# Fitting a minibinder to 5-formyltetrahydrofolate cyclo-ligase

The starting design was an 82-residue minibinder that laid a helix and a strand against a loop-rich surface of 5-formyltetrahydrofolate cyclo-ligase from Cyanophyceae. Nothing was tested at the bench: all structures and effects on binding were predicted by a model.

Target sequence: MLPAQHQQFSGQISQHLTQHPWWASAPQVFTYVSIQGEPDLEPLRAQYPEKIWGLPRRRGQALTWHRWQVGTPLTQGTLPEPLPDALVLTPQPGDLLLMPALAYDQRGYRLGYGAGYFDRLLAQPEWQAVYRVGIIFQEFLLPVLPREPWDQAVQAVCTEQGWWTITPPG

Starting binder sequence: MEEDELEAELRRRRSEDGRYEIIDIYMRARRPDGETVVGVMRVIMDPRGRPRRELEFYPPNELRIQLRAVLLADELLREARR

The two are predicted to dock like this:
């Protein structure tokens, strides 16, 4: 993907996000730092400083979530993270979680980059009351992905082409 | 545009403490300048719990190649577990 196209599609994803009622109603937005060619939502975070933004930090096998504002320092390296002493956030009902992946399928299942952090996160009860939205480019939204019985689906997927709320399987 | 050929190779081993079987699936791209390892899928077979799957990708980061490689590795893993 060319850099200009990546930027354009990332902007279109941000537009679809901000037009959806789940965005409008969410007090806190938990999201990611773009790596490895993921959609870039840093401009969105800068444009909406009135949202309470949370970014993840790895801690063992789990994630802790920390408030981010423009100018908040992040660690150096391949996966920038909030510093350990950054203000800790906890999820509340009605908050929004934006999750990257290598792919999503049309049932809302994700194929992650490895380590399983988001899979373990989604299994926790406190995150089940949060609106969970997959963020990818349209070309990585597939008809079906391999899954395990314990995999958790997201509630919606947002691409540069639009927003799709996932209907739970019958 | 010419697509890279992808290959996957499955290897079995034991963890250092001997408690777990580990399946490593090496994902490689065949390119004009030789084979490049794209990543490794590591599956830790815990007899008391769920299998754990870990993915490592090596630079450069190309999402299309990475996705194709993972799908190939998953197919190989399912064949090996039958």
């Amino acid at each position: 993907m060319l850099p200009a196209q990546h930027q354009q599609f990332s902007g279109q994803i941000s537009q679809h996000l901000t037009q959806h009622p789940w965005w409008a109603s969410a007090p806190q937005v938990f999201t990611y730092v773009s790596i490895q060619g993921e959609p870039d939502l840093e401009p969105l975070r800068a444009q909406y400083p009135e949202k309470i933004w949370g970014l993840p930090r790895r801690r063992g096998q789990a994630l802790t979530w920390h408030r981010w504002q423009v100018g908040t320092p992040l660690t150096q390296g391949t996966l920038p993270e909030p510093l350990p002493d950054a203000l800790v956030l906890t999820p509340q009902p009605g908050d929004l979680l934006l999750m990257p992946a290598l792919a999503y399928d049309q049932r809302g299942y994700r194929l992650g980059y490895g380590a399983g952090y988001f899979d373990r996160l989604l299994a926790q009860p406190e995150w089940q009351a949060v609106y969970r939205v997959g963020i990818i480019f349209q070309e990585f939204l597939l008809p079906v992905l391999p899954r395990e019985p314990w995999d958790q689906a997201v509630q919606a997927v947002c691409t540069e082409q639009g927003w799709w709320t996932i209907t739970p399987p019958g | 545009m010419e697509e890279d050929e992808l290959e996957a190779e499955l290897r079995r081993r034991r963890s250092e403490d001997g408690r777990y079987e580990i399946i490593d699936i090496y994902m490689r791209a065949r390119r004009p300048d030789g084979e490049t390892v794209v990543g490794v899928m590591r599956v830790i077979m815990d007899p008391r719990g769920r299998p754990r799957r870990e993915l490592e990708f090596y630079p450069p980061n190309e999402l299309r190649i990475q996705l194709r490689a993972v799908l190939l590795a998953d197919e190989l893993l399912r064949e090996a577990r039958r």

The binder's helix supplied most of the interface. Its L63, Q66, L67 and V70 covered a largely hydrophobic patch that included target L102, L111, Y113, F140 and L142. Binder R64 formed a salt bridge with target E139, while binder L71 and D74 met target P146. On the binder's fourth strand, L55 and F57 both lay against target Y113, and in the preceding loop, binder R50 and P51 rested on target W150.

In each round, mutations were made in the best design so far, called the template, and judged against it.

## Round 1: L10M

Binder L10, in the first strand, had no lasting contact with the target. With L10M, the binder's predicted hold on the target was essentially unchanged. Methionine made no lasting contact either, and the exchange of similarly sized nonpolar side chains was apparently tolerated. The starting design remained the template.

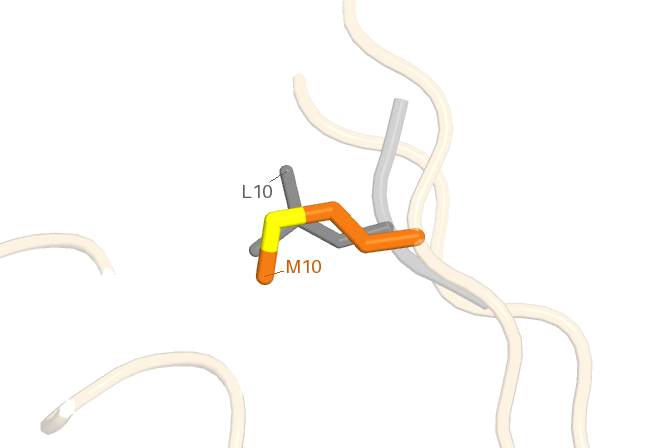
L10M is shown with the old side chain gray and the new one orange; target residues, blue in close-ups, are too distant to appear here. Only one of the repeated predictions is pictured each time, with dashes for its possible hydrogen bonds; a bond that most other predictions lack is treated as absent in the text.

## Round 2: F57P

Binder F57, in the fourth strand, lay against target L102 and Y113. F57P rendered the binder less potent in predicted binding and was discarded.

Proline did not engage the target. Binder L55 also lost target G114, and binder L67 lost target L102 and L142, although binder L71 and R78 reached target L111 and P146, respectively. Proline lacks both an aromatic ring and a backbone NH, so it probably cost hydrophobic packing and may have distorted the strand.

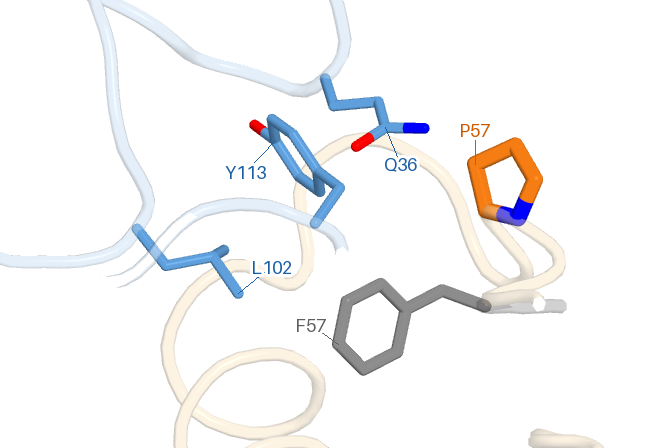
F57P is shown with target Q36, L102 and Y113.

## Round 3: Q66F

Binder Q66, in the helix, touched target L102. Once Q66F was made, the binder was expected to grip the target about as tightly as the template did. Phenylalanine still touched target L102, while binder L55 lost target G114. The ring found no new partner, which may explain why extra hydrophobicity brought no benefit. Glutamine was retained.

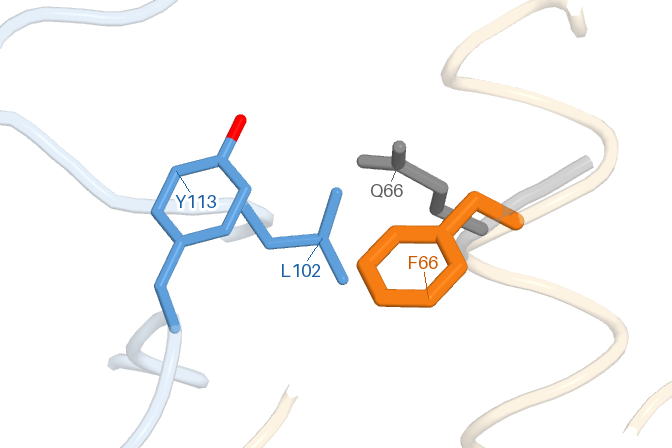
Q66F is shown with target L102 and Y113.

## Round 4: R50K

Binder loop residue R50 rested on target W150. With R50K, the modelled hold stayed about the same. Lysine preserved the contact, plausibly because either long, positively charged side chain can lie along a tryptophan ring. The template kept arginine.

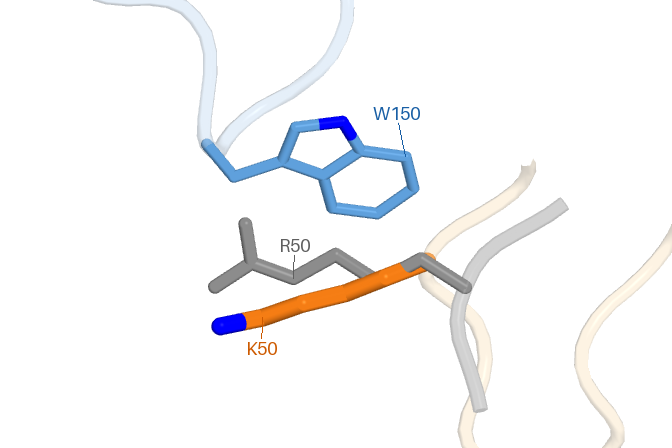
R50K is shown beside target W150.

## Round 5: L55V and L63R

Binder L55, in the fourth strand, touched target Y113 and G114, and binder L63, in the helix, touched target G37, L102, Y113 and F140. Together, L55V and L63R rendered the binder more potent in predicted binding, and the double mutant became the template.

V55 stayed against target Y113 and formed a backbone-to-backbone hydrogen bond with target G114. R63 kept target L102 and F140 and hydrogen-bonded to the backbone of target Q36. Binder E54 and L71 gained target A115 and L111, respectively, while binder D74 lost target P146.

Valine favors strand geometry and may have let the backbones approach, whereas arginine can pack with its stem and donate hydrogen bonds with its tip. Neither mutation was made alone, so the credit could not be divided.

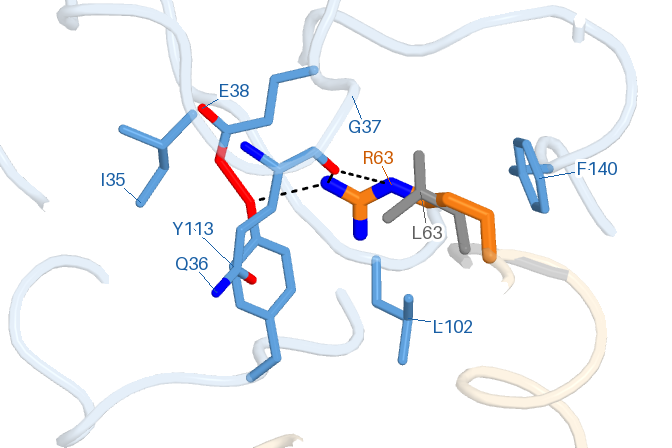
L63R is shown among target residues including Q36, G37, L102, Y113 and F140.

## Round 6: L72F

Binder L72 belonged to the helix but had no persistent target partner. Once L72F was made, the binder was predicted to grip far more loosely than the template, and leucine was kept.

Phenylalanine found no partner either, yet binder E54 lost target A115 and binder F57 lost target Y113. The bulkier ring may have disturbed the binder's own packing and shifted the strand.

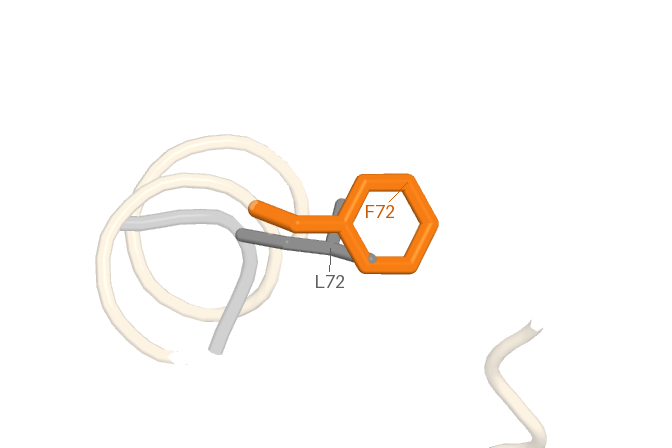
L72F is shown with no target residue near enough to draw.

## Round 7: E75R

Binder E75, also in the helix, made no lasting contact with the target. With E75R, the predicted hold tightened, and the mutation joined the template.

Arginine made no lasting contact either, so the contacts did not explain the gain. Reversing the charge might have suited acidic target residues such as E148 at a distance, or stabilized the binder itself.

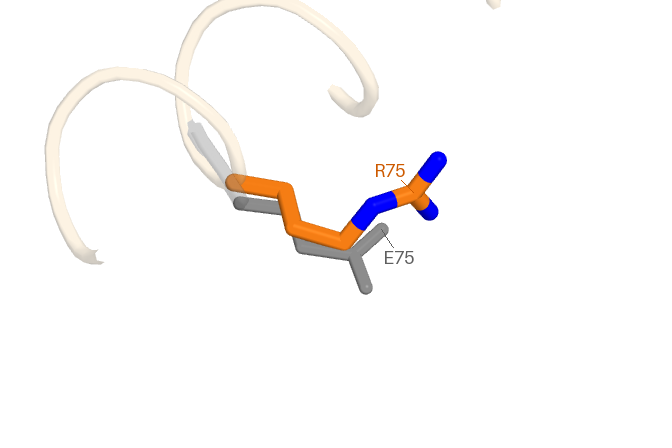
E75R is shown with no target residue in drawing range.

## Round 8: L6M

Binder L6, in the first strand, did not consistently touch the target. L6M rendered the binder less potent in computed binding and was dropped.

Methionine likewise stayed off the interface. Binder R63 gained a hydrogen bond to the backbone of target A101 but lost the packing against target Y113 that it had in the current template, and binder R78 reached target P146. An indirect effect through the binder's fold was possible, but the cause remained unclear.

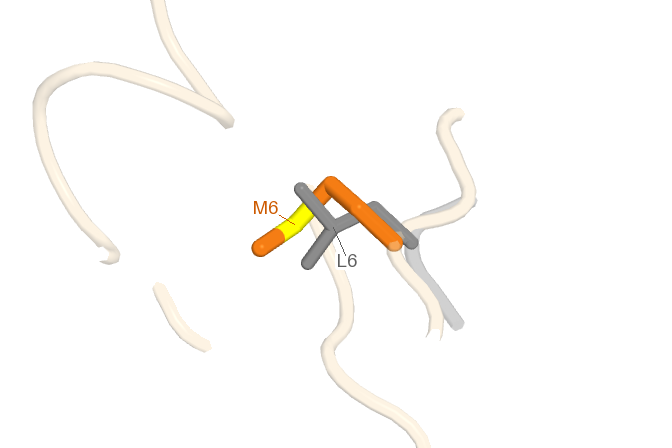
L6M is shown without target residues, none being close enough.

## Round 9: V55F and Q66I

Binder strand residue V55 touched target Y113 and shared a backbone hydrogen bond with target G114, while Q66 in the binder's helix only grazed target L102. Once V55F and Q66I were made, the expected grip was far looser than the template's. Neither was kept.

F55 touched target Y113 and G114 without the hydrogen bond, and I66 remained marginal against target L102. Binder F57 lost target L102, although binder R63 bonded to the backbone of target A101 and binder L67 reached target A103. The large ring may have held the backbones apart, but a cost from Q66I could not be excluded.

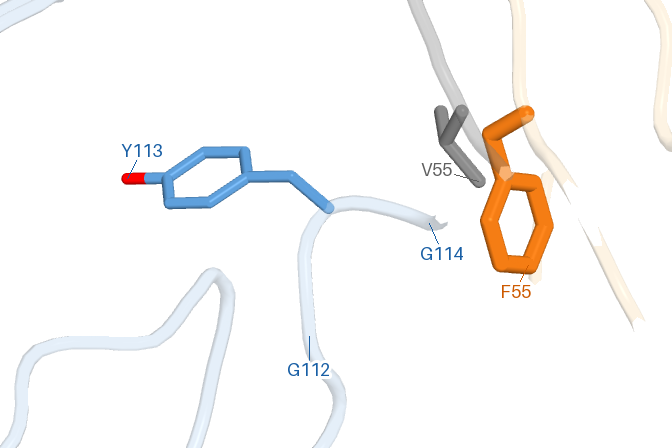
V55F is shown with target G112, Y113 and G114.

## Round 10: V55M

Binder V55, lying against target Y113 and hydrogen-bonded to target G114, was next mutated alone. With V55M, the predicted hold loosened, and valine stayed.

Methionine touched both target residues, but the backbone bond disappeared and binder F57 again lost target L102. Binder R63 left target Y113 and bonded to the backbones of target A101 and L102, while binder L67 gained target A103. Leucine, phenylalanine and methionine all lacked the bond to target G114, suggesting that longer side chains obstructed it.

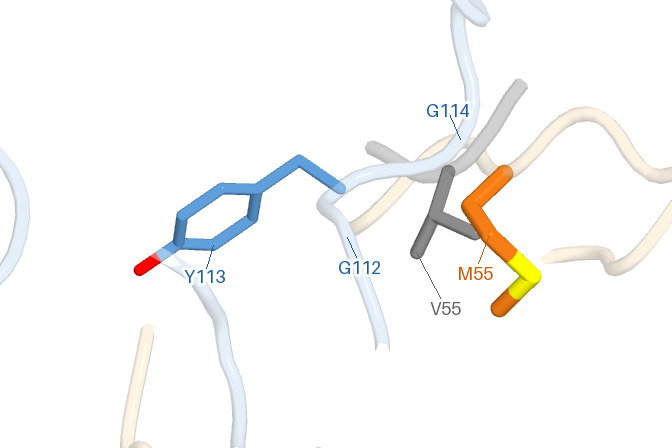
V55M is shown with target G112, Y113 and G114.

## Round 11: E54T and D74F

Binder E54, in the fourth strand, touched target A115, and binder D74, in the helix, brushed target L111. E54T and D74F together rendered the binder neither appreciably more nor less potent in predicted binding, so the template stood.

T54 kept target A115, F74 settled against target L111 and P146, and binder L67 gained target A103. Either the added packing was worth little or the mutations offset each other.

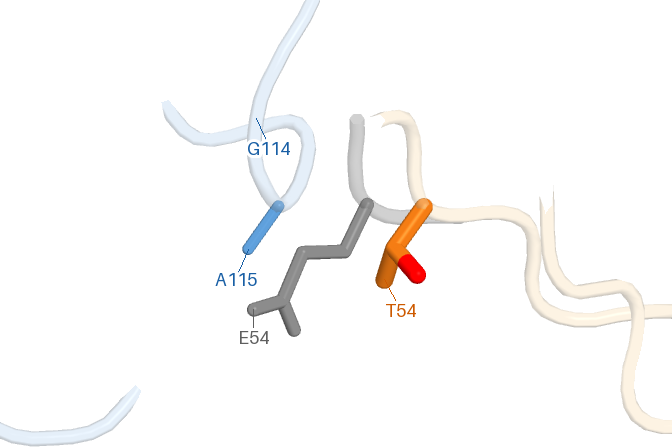
E54T is shown with target G114 and A115.

## Round 12: V55A

Binder V55 still met target Y113 with its side chain and target G114 with its backbone. Once V55A was made, the modelled grip was far looser than the template's, and the mutation was rejected.

Alanine had no stable target contact. Binder F57 lost target L102 and Y113, and binder P51 lost target W150. The backbone bond to target G114 passed to binder R53, and binder R50 formed a salt bridge with target D151. The strand seemed to have slipped, perhaps because a methyl group was too small to anchor it.

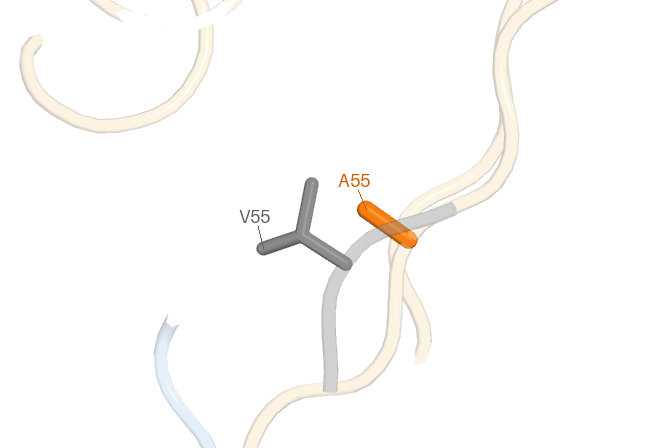
V55A is shown with the old binder laid onto the new pose and no target residue close enough to draw.

## Round 13: E54I and R64Y

Binder strand residue E54 touched target A115, while binder helix residue R64 paired with target E139 and leaned on target F140. With E54I and R64Y, the predicted hold loosened greatly, and both were discarded.

The binder could not be placed reliably, so no new contacts could be assigned. Tyrosine cannot form the salt bridge, making R64Y a plausible cause, but its effect was not separated from that of E54I.

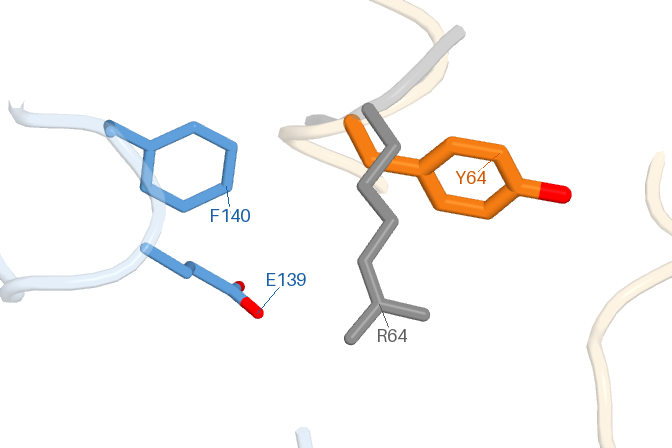
R64Y is shown with target E139 and F140.

## Round 14: P60G

Binder P60, in the loop between the fourth strand and the helix, had no persistent target contact. P60G rendered the binder more potent in predicted binding and was carried forward.

Glycine did not engage the target, but binder R63 gained a hydrogen bond to the backbone of target A101. That bond had also appeared in poorer variants, so it was no sufficient explanation. A more flexible loop may have let strand and helix seat well at the same time.

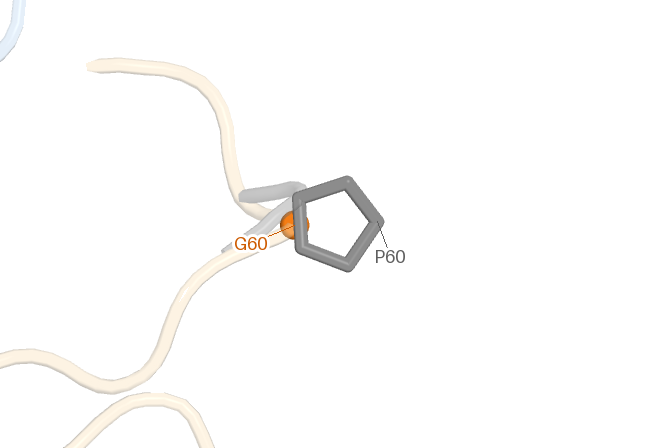
P60G is shown with no target residue near enough to appear.

## Round 15: R53L

Binder R53, in the fourth strand, lightly brushed target L111, G112 and G114. Once R53L was made, the binder was expected to grip far more loosely than the template, and arginine was retained.

Leucine skimmed target G114 and G116, binder D74 regained target P146, and binder R78 formed a salt bridge with target E148. These contacts did not account for so large a loss. Arginine may have mattered through its charge or by supporting the binder's fold.

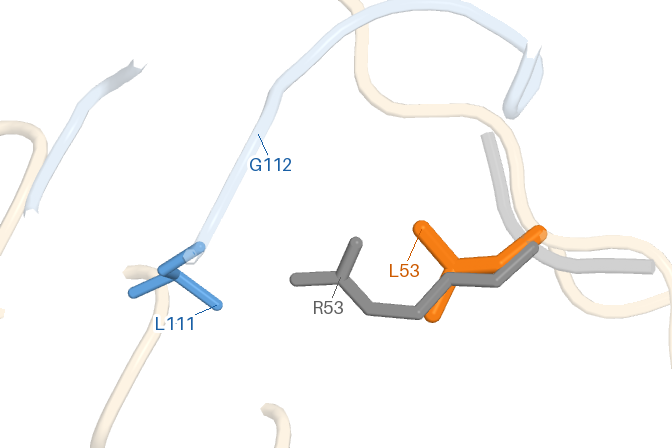
R53L is shown with target L111 and G112.

## The resulting design

The best design carried L55V, P60G, L63R and E75R. It was predicted to bind far better than the starting design, and its interface was modelled with confidence.

Final binder sequence: MEEDELEAELRRRRSEDGRYEIIDIYMRARRPDGETVVGVMRVIMDPRGRPRREVEFYPGNERRIQLRAVLLADRLLREARR

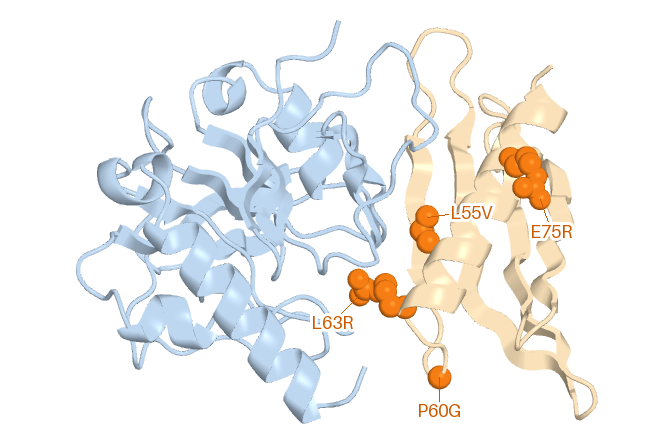
The whole final complex is shown with the target pale blue, the binder pale orange and the side chains that differ from the start as orange spheres.

## What this target wants from a binder

The predictions favored a hydrophobic center with polar anchors around it. Binder F57 supplied an aromatic ring for target L102 and Y113, while aliphatic L67, V70 and L71 on the binder's helix together covered target L102, L111, F140, L142 and P146. At binder position 55, compact, branched valine touched target Y113 while permitting the backbone bond to target G114.

Long, positively charged side chains suited the margins. Binder R63 combined packing with hydrogen bonds to target Y113 and the backbones of target Q36 and A101. Binder R64 and R81 paired with target E139 and E148, respectively, and binder R78 rested on target P146. Either arginine or lysine at binder position 50, beside P51, served against target W150. Away from direct contact, the predictions preferred glycine at binder position 60 and arginine at 75.

They disfavored alanine or methionine at binder position 55, proline at 57, leucine at 53, phenylalanine at 72 and methionine at 6, as well as the pairs V55F with Q66I and E54I with R64Y. Extra contacts alone were a poor guide: the favored designs kept strand and helix seated on the target together.